User: The target is a UPF0033 domain-containing protein from Bacillota: MVDARGFSCPMPVVMTKKEIEKTKAAQLEVMVDNKVSVENITRFAQNIGYSVEVVKEGEDFKLKLKK

The starting binder is a nanobody: EVQLVESGGGLVQPGGSLRLSCAASGFDIEDYYMYWVRQAPGKGLEWVATITDYTNRKYYVDSVKGRFTISRDNAKKSLYLQMNSLRAEDTAVYYCARPNEYYYDSDYWEELFYYRGQGTLVTVSS

Here is the predicted structure of the unmutated complex.
Amino acid sequence: MVDARGFSCPMPVVMTKKEIEKTKAAQLEVMVDNKVSVENITRFAQNIGYSVEVVKEGEDFKLKLKK
Amino acid sequence: EVQLVESGGGLVQPGGSLRLSCAASGFDIEDYYMYWVRQAPGKGLEWVATITDYTNRKYYVDSVKGRFTISRDNAKKSLYLQMNSLRAEDTAVYYCARPNEYYYDSDYWEELFYYRGQGTLVTVSS
């Protein structure tokens, strides 16, 4: 799981990219606290073959990335 | 035109408290994520705390949770860090920071904290 809450663009995408490169995981969860990061991570993840489910948790967002 | 000036550092005993202040000019601090970062002697920058923009959410590095509190006063254009239960390992130069508005192919921590002041030294020592 990547917890990118508390960071403005572009750091959440950077953190997600680095975790995927490190682990090669088929499934990954990412937490963010803003909609811009949701949109950017979704676009990045889909471009490299993940599906993305977005779940709102209070004022936060959880992205479930799955190949 | 963007300027940040940190103050409030000093020498304090372990277990003591300090309150850091950051005076901002040239922008409205409620429009940006605002950060406190620190640099210990001989080390790189470490993120310490965040207060988000209009949602006013607060986040901390694990080592300071329960001891430090970030806050801001939008009318005074000021950001604060209340530091309680200080430890020797908290000794560092502390900076307040604001991100750059334009992100062109930047992946570095230091680019995220594009605007910062000169810093204020906190020394925690017996």

Where do they meet?

Model: The site centers on the target's loop from R5 to P10, with the helix that follows and the loop residues D33, N34 and D60. The binder's Y33 and Y35 in CDR1, framework W47, and T50 and Y59 in CDR2 gather around that central loop, while its R57 pairs with target D60. In CDR3, Y103 meets target C9 and P10, and W109 and L112 lie against target F7 and M11. Numbering is sequential along each chain, not an antibody scheme. All structures and outcomes here are computed predictions, untested by experiment.

User: What does the binder substitution P99L do in the first round?

Model: Predicted affinity is higher. Proline at this CDR3 position only grazes target S8, whereas leucine packs against M11 on the target's helix. Binder F113 also gains contact with that methionine, and binder Y104 with target P10, suggesting that leucine helps a hydrophobic cluster form. P99L is carried forward.

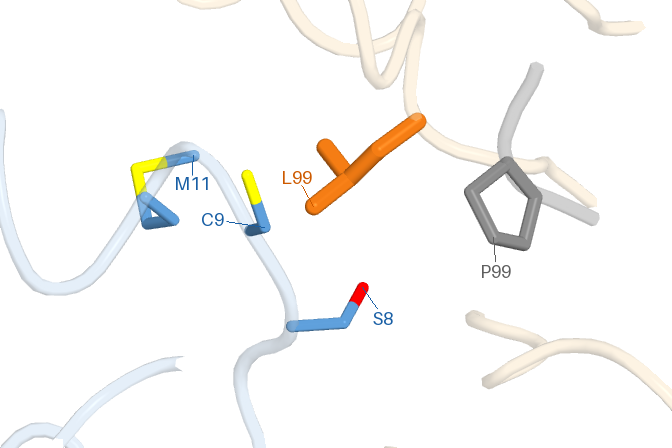
P99L is shown with the old side chain in gray, the new one in orange, and target S8, C9 and M11 in blue. Each close-up shows one of several predicted models, with close polar atoms joined by dashes; the text goes by what most predictions agree on, which may be fewer bonds.

User: How does Y33H in CDR1 compare with the best design so far?

Model: Its predicted affinity is much lower. Tyrosine rests against target G6, F7, S8 and D33, and hydrogen-bonds to target D33 and N34. Histidine keeps only the F7 and S8 contacts, probably because it is too short to reach the polar partners. Tyrosine stays.

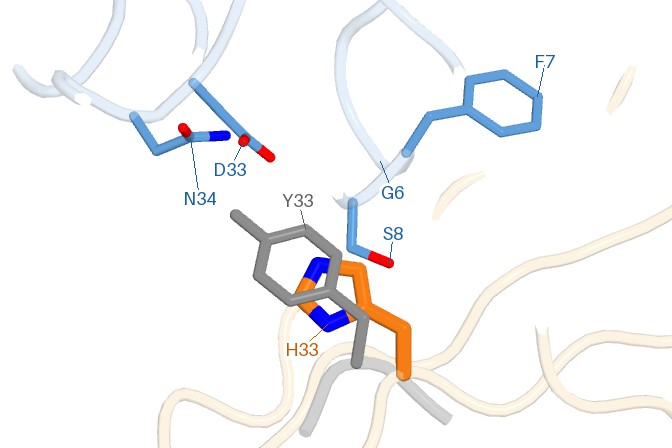
Y33H is shown with target G6, F7, S8, D33 and N34.

User: What about Y59R together with L112F?

Model: The pair lowers predicted affinity sharply and is dropped. Arginine loses the tyrosine's packing and hydrogen bond with target D33, and brings a positive charge close to target R5, which may repel it. Phenylalanine at 112 extends the contact from target M11 to P10 and V14. Arginine looks the likelier cause, but this round cannot separate them.

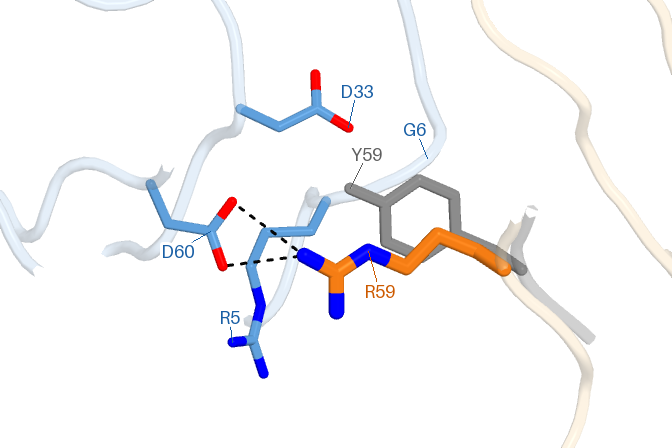
Y59R is shown with target R5, G6, D33 and D60.

User: And Y35Q with F113I?

Model: Predicted affinity is far lower, so neither is kept. Binder Y35 packs against target F7 and hydrogen-bonds to both the backbone and side chain of target S8. Glutamine trades these for a bond to the target's G6 backbone. Isoleucine at 113 loses target M11, and binder W109 leaves that methionine while gaining target K17. Either substitution could account for the drop.

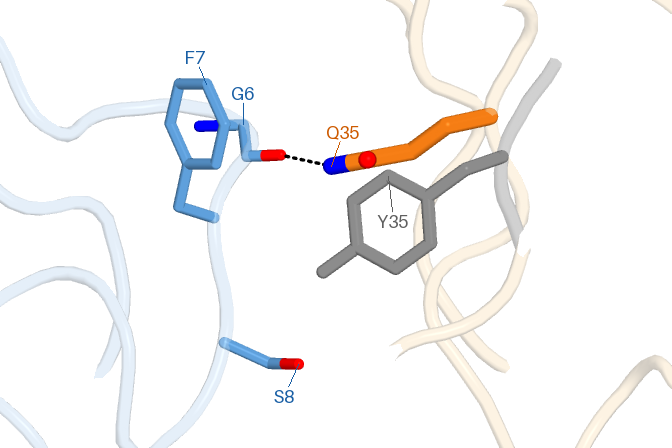
Y35Q appears beside target G6, F7 and S8.

User: What happens with L99P and Y103D?

Model: They give much lower predicted affinity and are discarded. With proline restored, binder positions 99 and 113 both lose target M11, and binder Y35 loses target F7, although binder L112 picks up F7 and S8. Position 103 is marginal either way, brushing target P10 as tyrosine and C9 as aspartate. The lost methionine packing is a plausible cause, though aspartate may contribute.

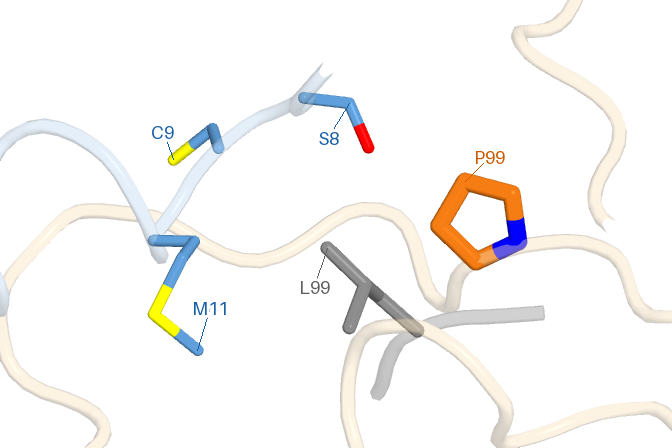
L99P appears beside target S8, C9 and M11.

User: How does Y59N fare?

Model: Predicted affinity falls a long way, and tyrosine is retained. Its ring lies against target R5, G6 and D33, with a hydrogen bond to D33. Asparagine can also form hydrogen bonds, but probably lacks the reach and surface needed here. The variant cannot be placed reliably on the target, so its contacts are unknown.

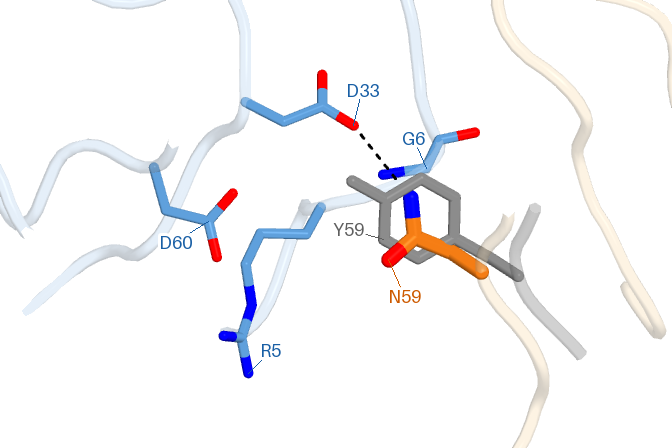
Y59N is drawn with target R5, G6, D33 and D60.

User: What do Y108D and W109L do in CDR3?

Model: Together they raise predicted affinity. Position 108 has no stable target contact before or after. Tryptophan at 109 packs against target F7 and M11, while leucine only skims M11; meanwhile binder L99 gains contact with target S8. These contacts do not explain the improvement well, and neither substitution can be credited alone. Both join P99L in the best design so far.

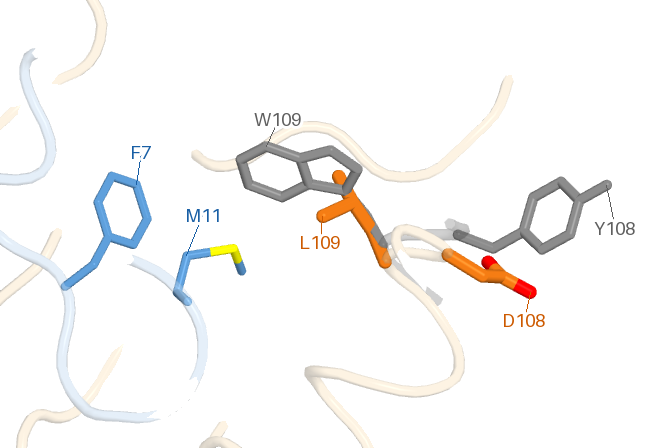
W109L and Y108D are drawn with target F7 and M11.

User: What does the round with Y59T show?

Model: Predicted affinity is much lower. Threonine still touches target G6, but loses the packing against target R5 and the hydrogen bond to target D33. Its hydroxyl sits close to the backbone, so the likely problem is reach: tyrosine holds the same group at the far end of a ring. Binder Y59 stays.

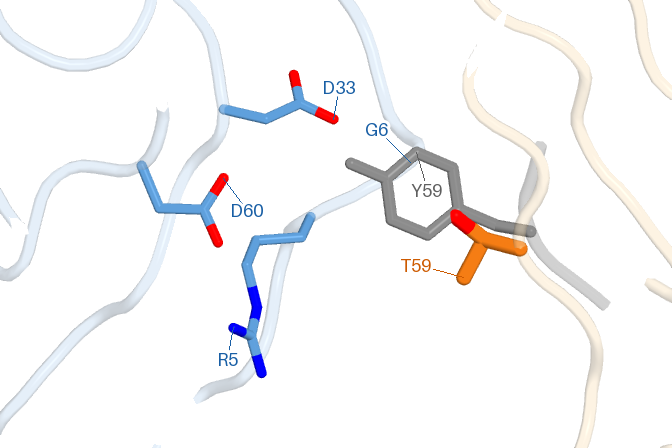
Y59T is shown near target R5, G6, D33 and D60.

User: And E101L combined with L112W?

Model: That combination has far lower predicted affinity and is set aside. Position 101 only grazes target C9 and P10 with either side chain. Tryptophan at 112 meets target M11 and V14, just as leucine does, but binder F113 loses M11. The large ring may crowd its neighbor, though replacing the charged glutamate could also matter.

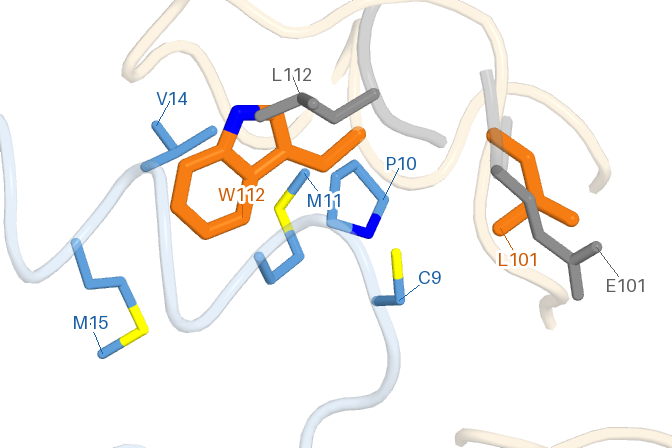
L112W and E101L are shown with target C9, P10, M11, V14 and M15.

User: What about Y59N with F113P?

Model: Predicted affinity drops steeply, and neither is adopted. The pair removes the tyrosine that meets target R5, G6 and D33 and the phenylalanine that meets target M11. No dependable binding arrangement emerges. Y59N was already damaging alone, so the proline's share is unclear.

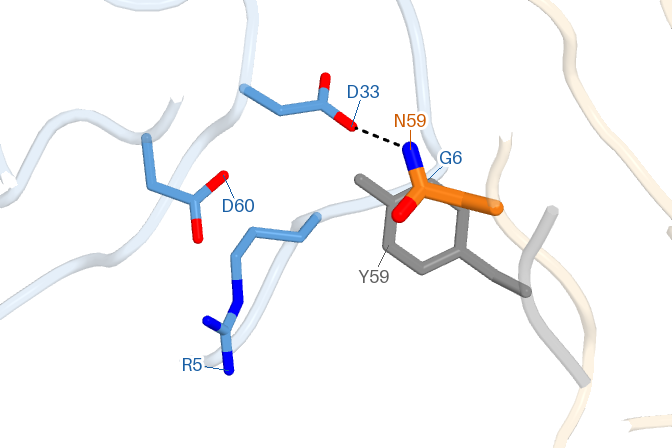
Y59N appears with target R5, G6, D33 and D60.

User: How does Y35W turn out?

Model: It leaves predicted affinity much lower, so binder Y35 remains. Tyrosine combines packing against target F7 with hydrogen bonds to target S8. The tryptophan variant has no trustworthy placement from which to read contacts. Like glutamine earlier, tryptophan lacks a ring-mounted hydroxyl, which suggests that this geometry matters more than being merely aromatic or polar.

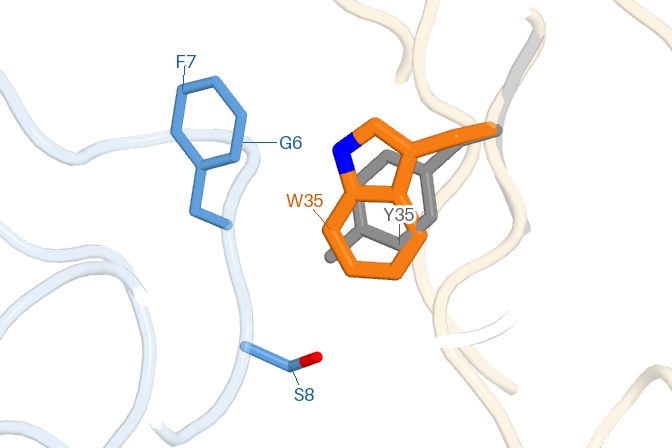
Y35W is laid onto the earlier design's pose, beside target G6, F7 and S8.

User: What comes of L99R and L109F?

Model: Predicted affinity is far lower, and both leucines stay. Arginine at 99 hydrogen-bonds to the backbone of target C9 but gives up packing against target S8 and M11. Phenylalanine at 109 finds no lasting contact, where leucine brushed M11. Binder Y59 gains packing against target D33. A charge may suit the hydrophobic spot at 99 poorly, but its effect is not isolated.

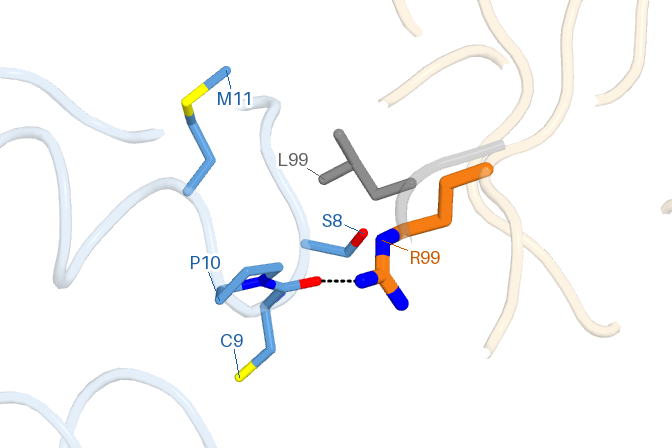
L99R is drawn beside target S8, C9, P10 and M11.

User: What does R57H do in CDR2?

Model: It lowers predicted affinity. Arginine forms a salt bridge with target D60, whereas histidine hydrogen-bonds to target E59. A bond from the shorter, mostly neutral histidine seems only a partial replacement for the charge pair. Arginine is kept.

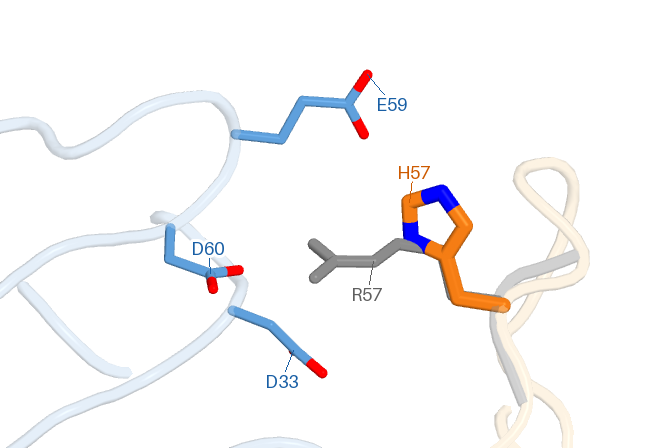
R57H is drawn beside target D33, E59 and D60.

User: And L99P by itself?

Model: Predicted affinity is much lower. Proline loses target M11 and scarcely reaches target S8. Binder F113 also loses M11, binder L112 loses target V14, and binder D107 loses a salt bridge with target K18. Closer packing of binder L109 on M11 does not compensate. Leucine at 99 appears to support the wider CDR3 arrangement, and it stays.

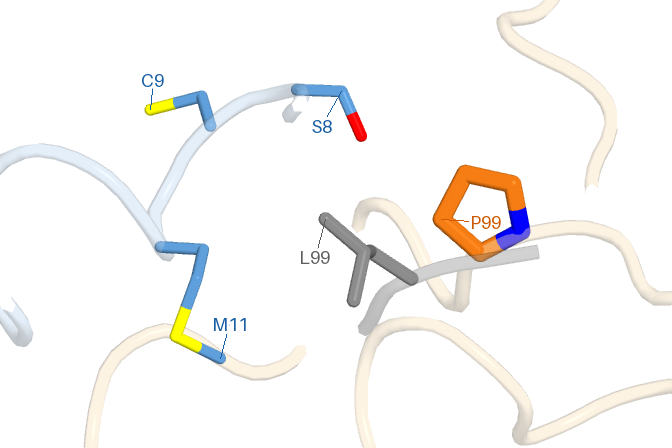
L99P is shown with target S8, C9 and M11.

User: How about Y33K?

Model: The result is far lower predicted affinity. Lysine could in principle pair with target D33, but the variant yields no reliable complex. As with histidine, the likely shortcoming is that it cannot both cover target G6 to S8 and bond to target D33 and N34. Binder Y33 is retained.

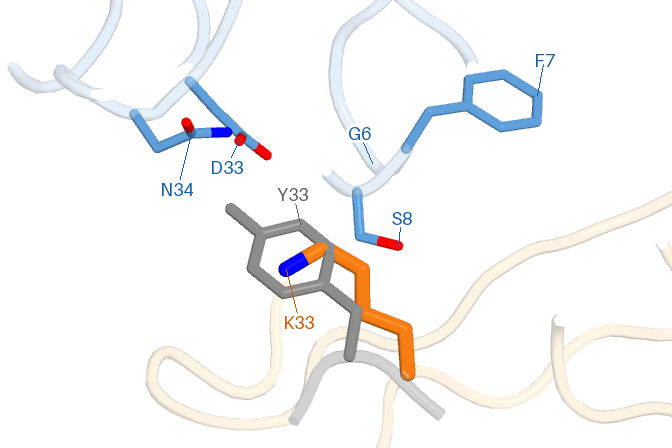
Y33K appears with target G6, F7, S8, D33 and N34.

User: What if L99P comes with E101D?

Model: Predicted affinity is lower, and the pair is not kept. Proline again gives up target M11, and aspartate loses glutamate's faint contact with target C9 and P10. Binder Y35, D107 and L112 lose target F7, K18 and V14, respectively. The decline is milder than with L99P alone, so E101D may offset some of it, though the contacts do not show how.

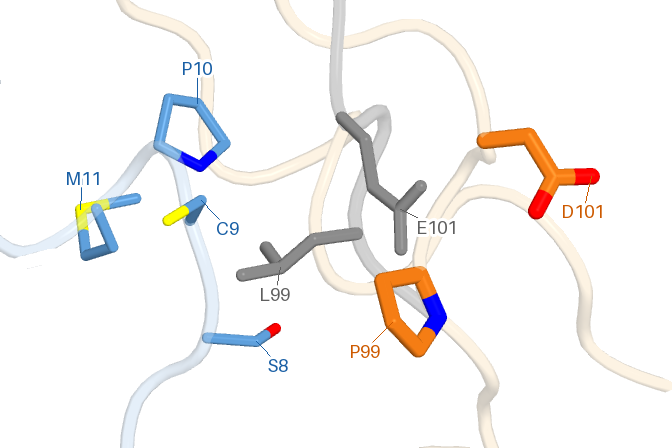
L99P and E101D appear with target S8, C9, P10 and M11.

User: What is the effect of R57L?

Model: Predicted affinity is much lower, so arginine stays. Leucine cannot form the salt bridge to target D60 and finds no other steady partner. The bridge between binder D107 and target K18 also disappears. Histidine kept a polar contact and cost less, which suggests that this acidic patch favors a positive or at least polar neighbor.

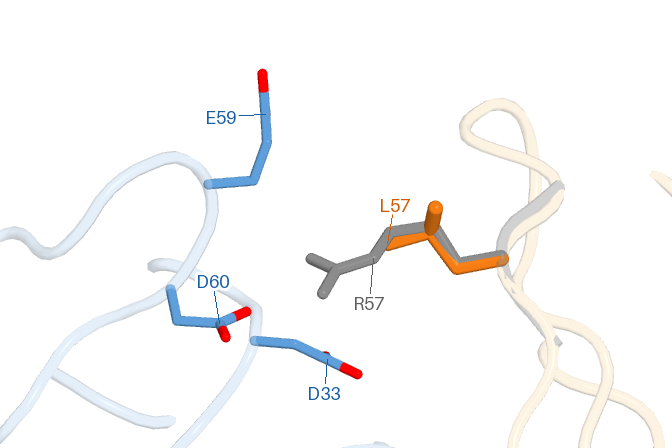
R57L is shown near target D33, E59 and D60.

User: And D107Y with E111Y in CDR3?

Model: Predicted affinity is higher, and both are carried forward. Tyrosine at 107 gives up the salt bridge to target K18 but lies along the helix, against M11, V14, M15 and K18. Binder Y104 gains target V13, and binder D105 gains a backbone hydrogen bond with target K17, while binder L99 loses target S8. Position 111 has no stable contact in either form. Broader hydrophobic coverage is a plausible explanation, though neither substitution is tested alone.

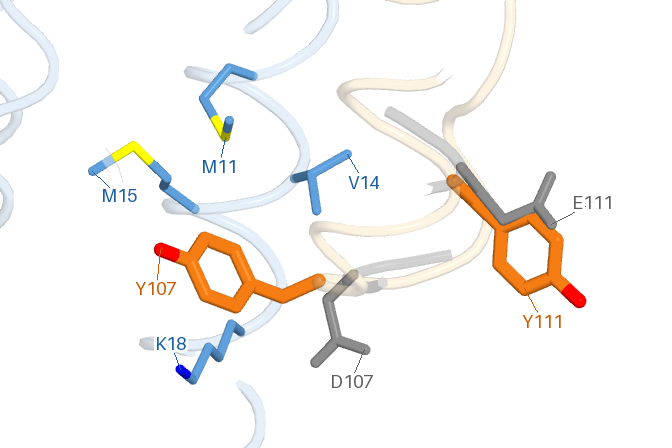
D107Y and E111Y are shown with target M11, V14, M15 and K18.

User: Which design is best overall?

Model: The one carrying P99L, D107Y, Y108D, W109L and E111Y: EVQLVESGGGLVQPGGSLRLSCAASGFDIEDYYMYWVRQAPGKGLEWVATITDYTNRKYYVDSVKGRFTISRDNAKKSLYLQMNSLRAEDTAVYYCARLNEYYYDSYDLEYLFYYRGQGTLVTVSS

Its predicted affinity is far higher than the starting design's, and its interface is modelled with confidence. Every retained substitution is in CDR3.

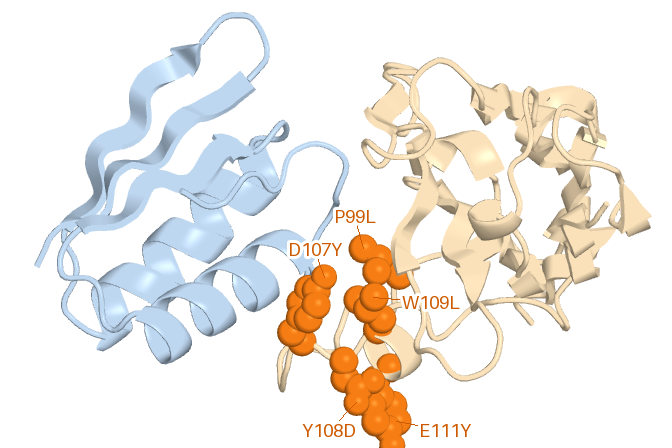
The whole final complex shows the target in pale blue and the binder in pale orange, with side chains that differ from the start as orange spheres.

User: What does this target want from a binder?

Model: At the target's loops, the predictions favor rings that both pack and hydrogen-bond: binder Y33 for target G6 to S8, D33 and N34, binder Y35 for target F7 and S8, and binder Y59 for target R5, G6 and D33. They also favor a long, positive side chain at binder 57, opposite target D60. Binder W47 and T50 touch the central loop too, but were never varied.

Along the target's helix, the predictions favor hydrophobic coverage centered on M11. Leucine at binder 99 has the clearest support, accompanied by Y107, L112 and F113, while binder Y104 covers target P10 and V13.

The predictions argue against replacing the binder's tyrosines at 33, 35 and 59, removing the charge at 57, or putting proline at 99. Arginine at 99, aromatic rings at 112 and replacements for F113 also look unfavorable, though that evidence comes only from paired substitutions.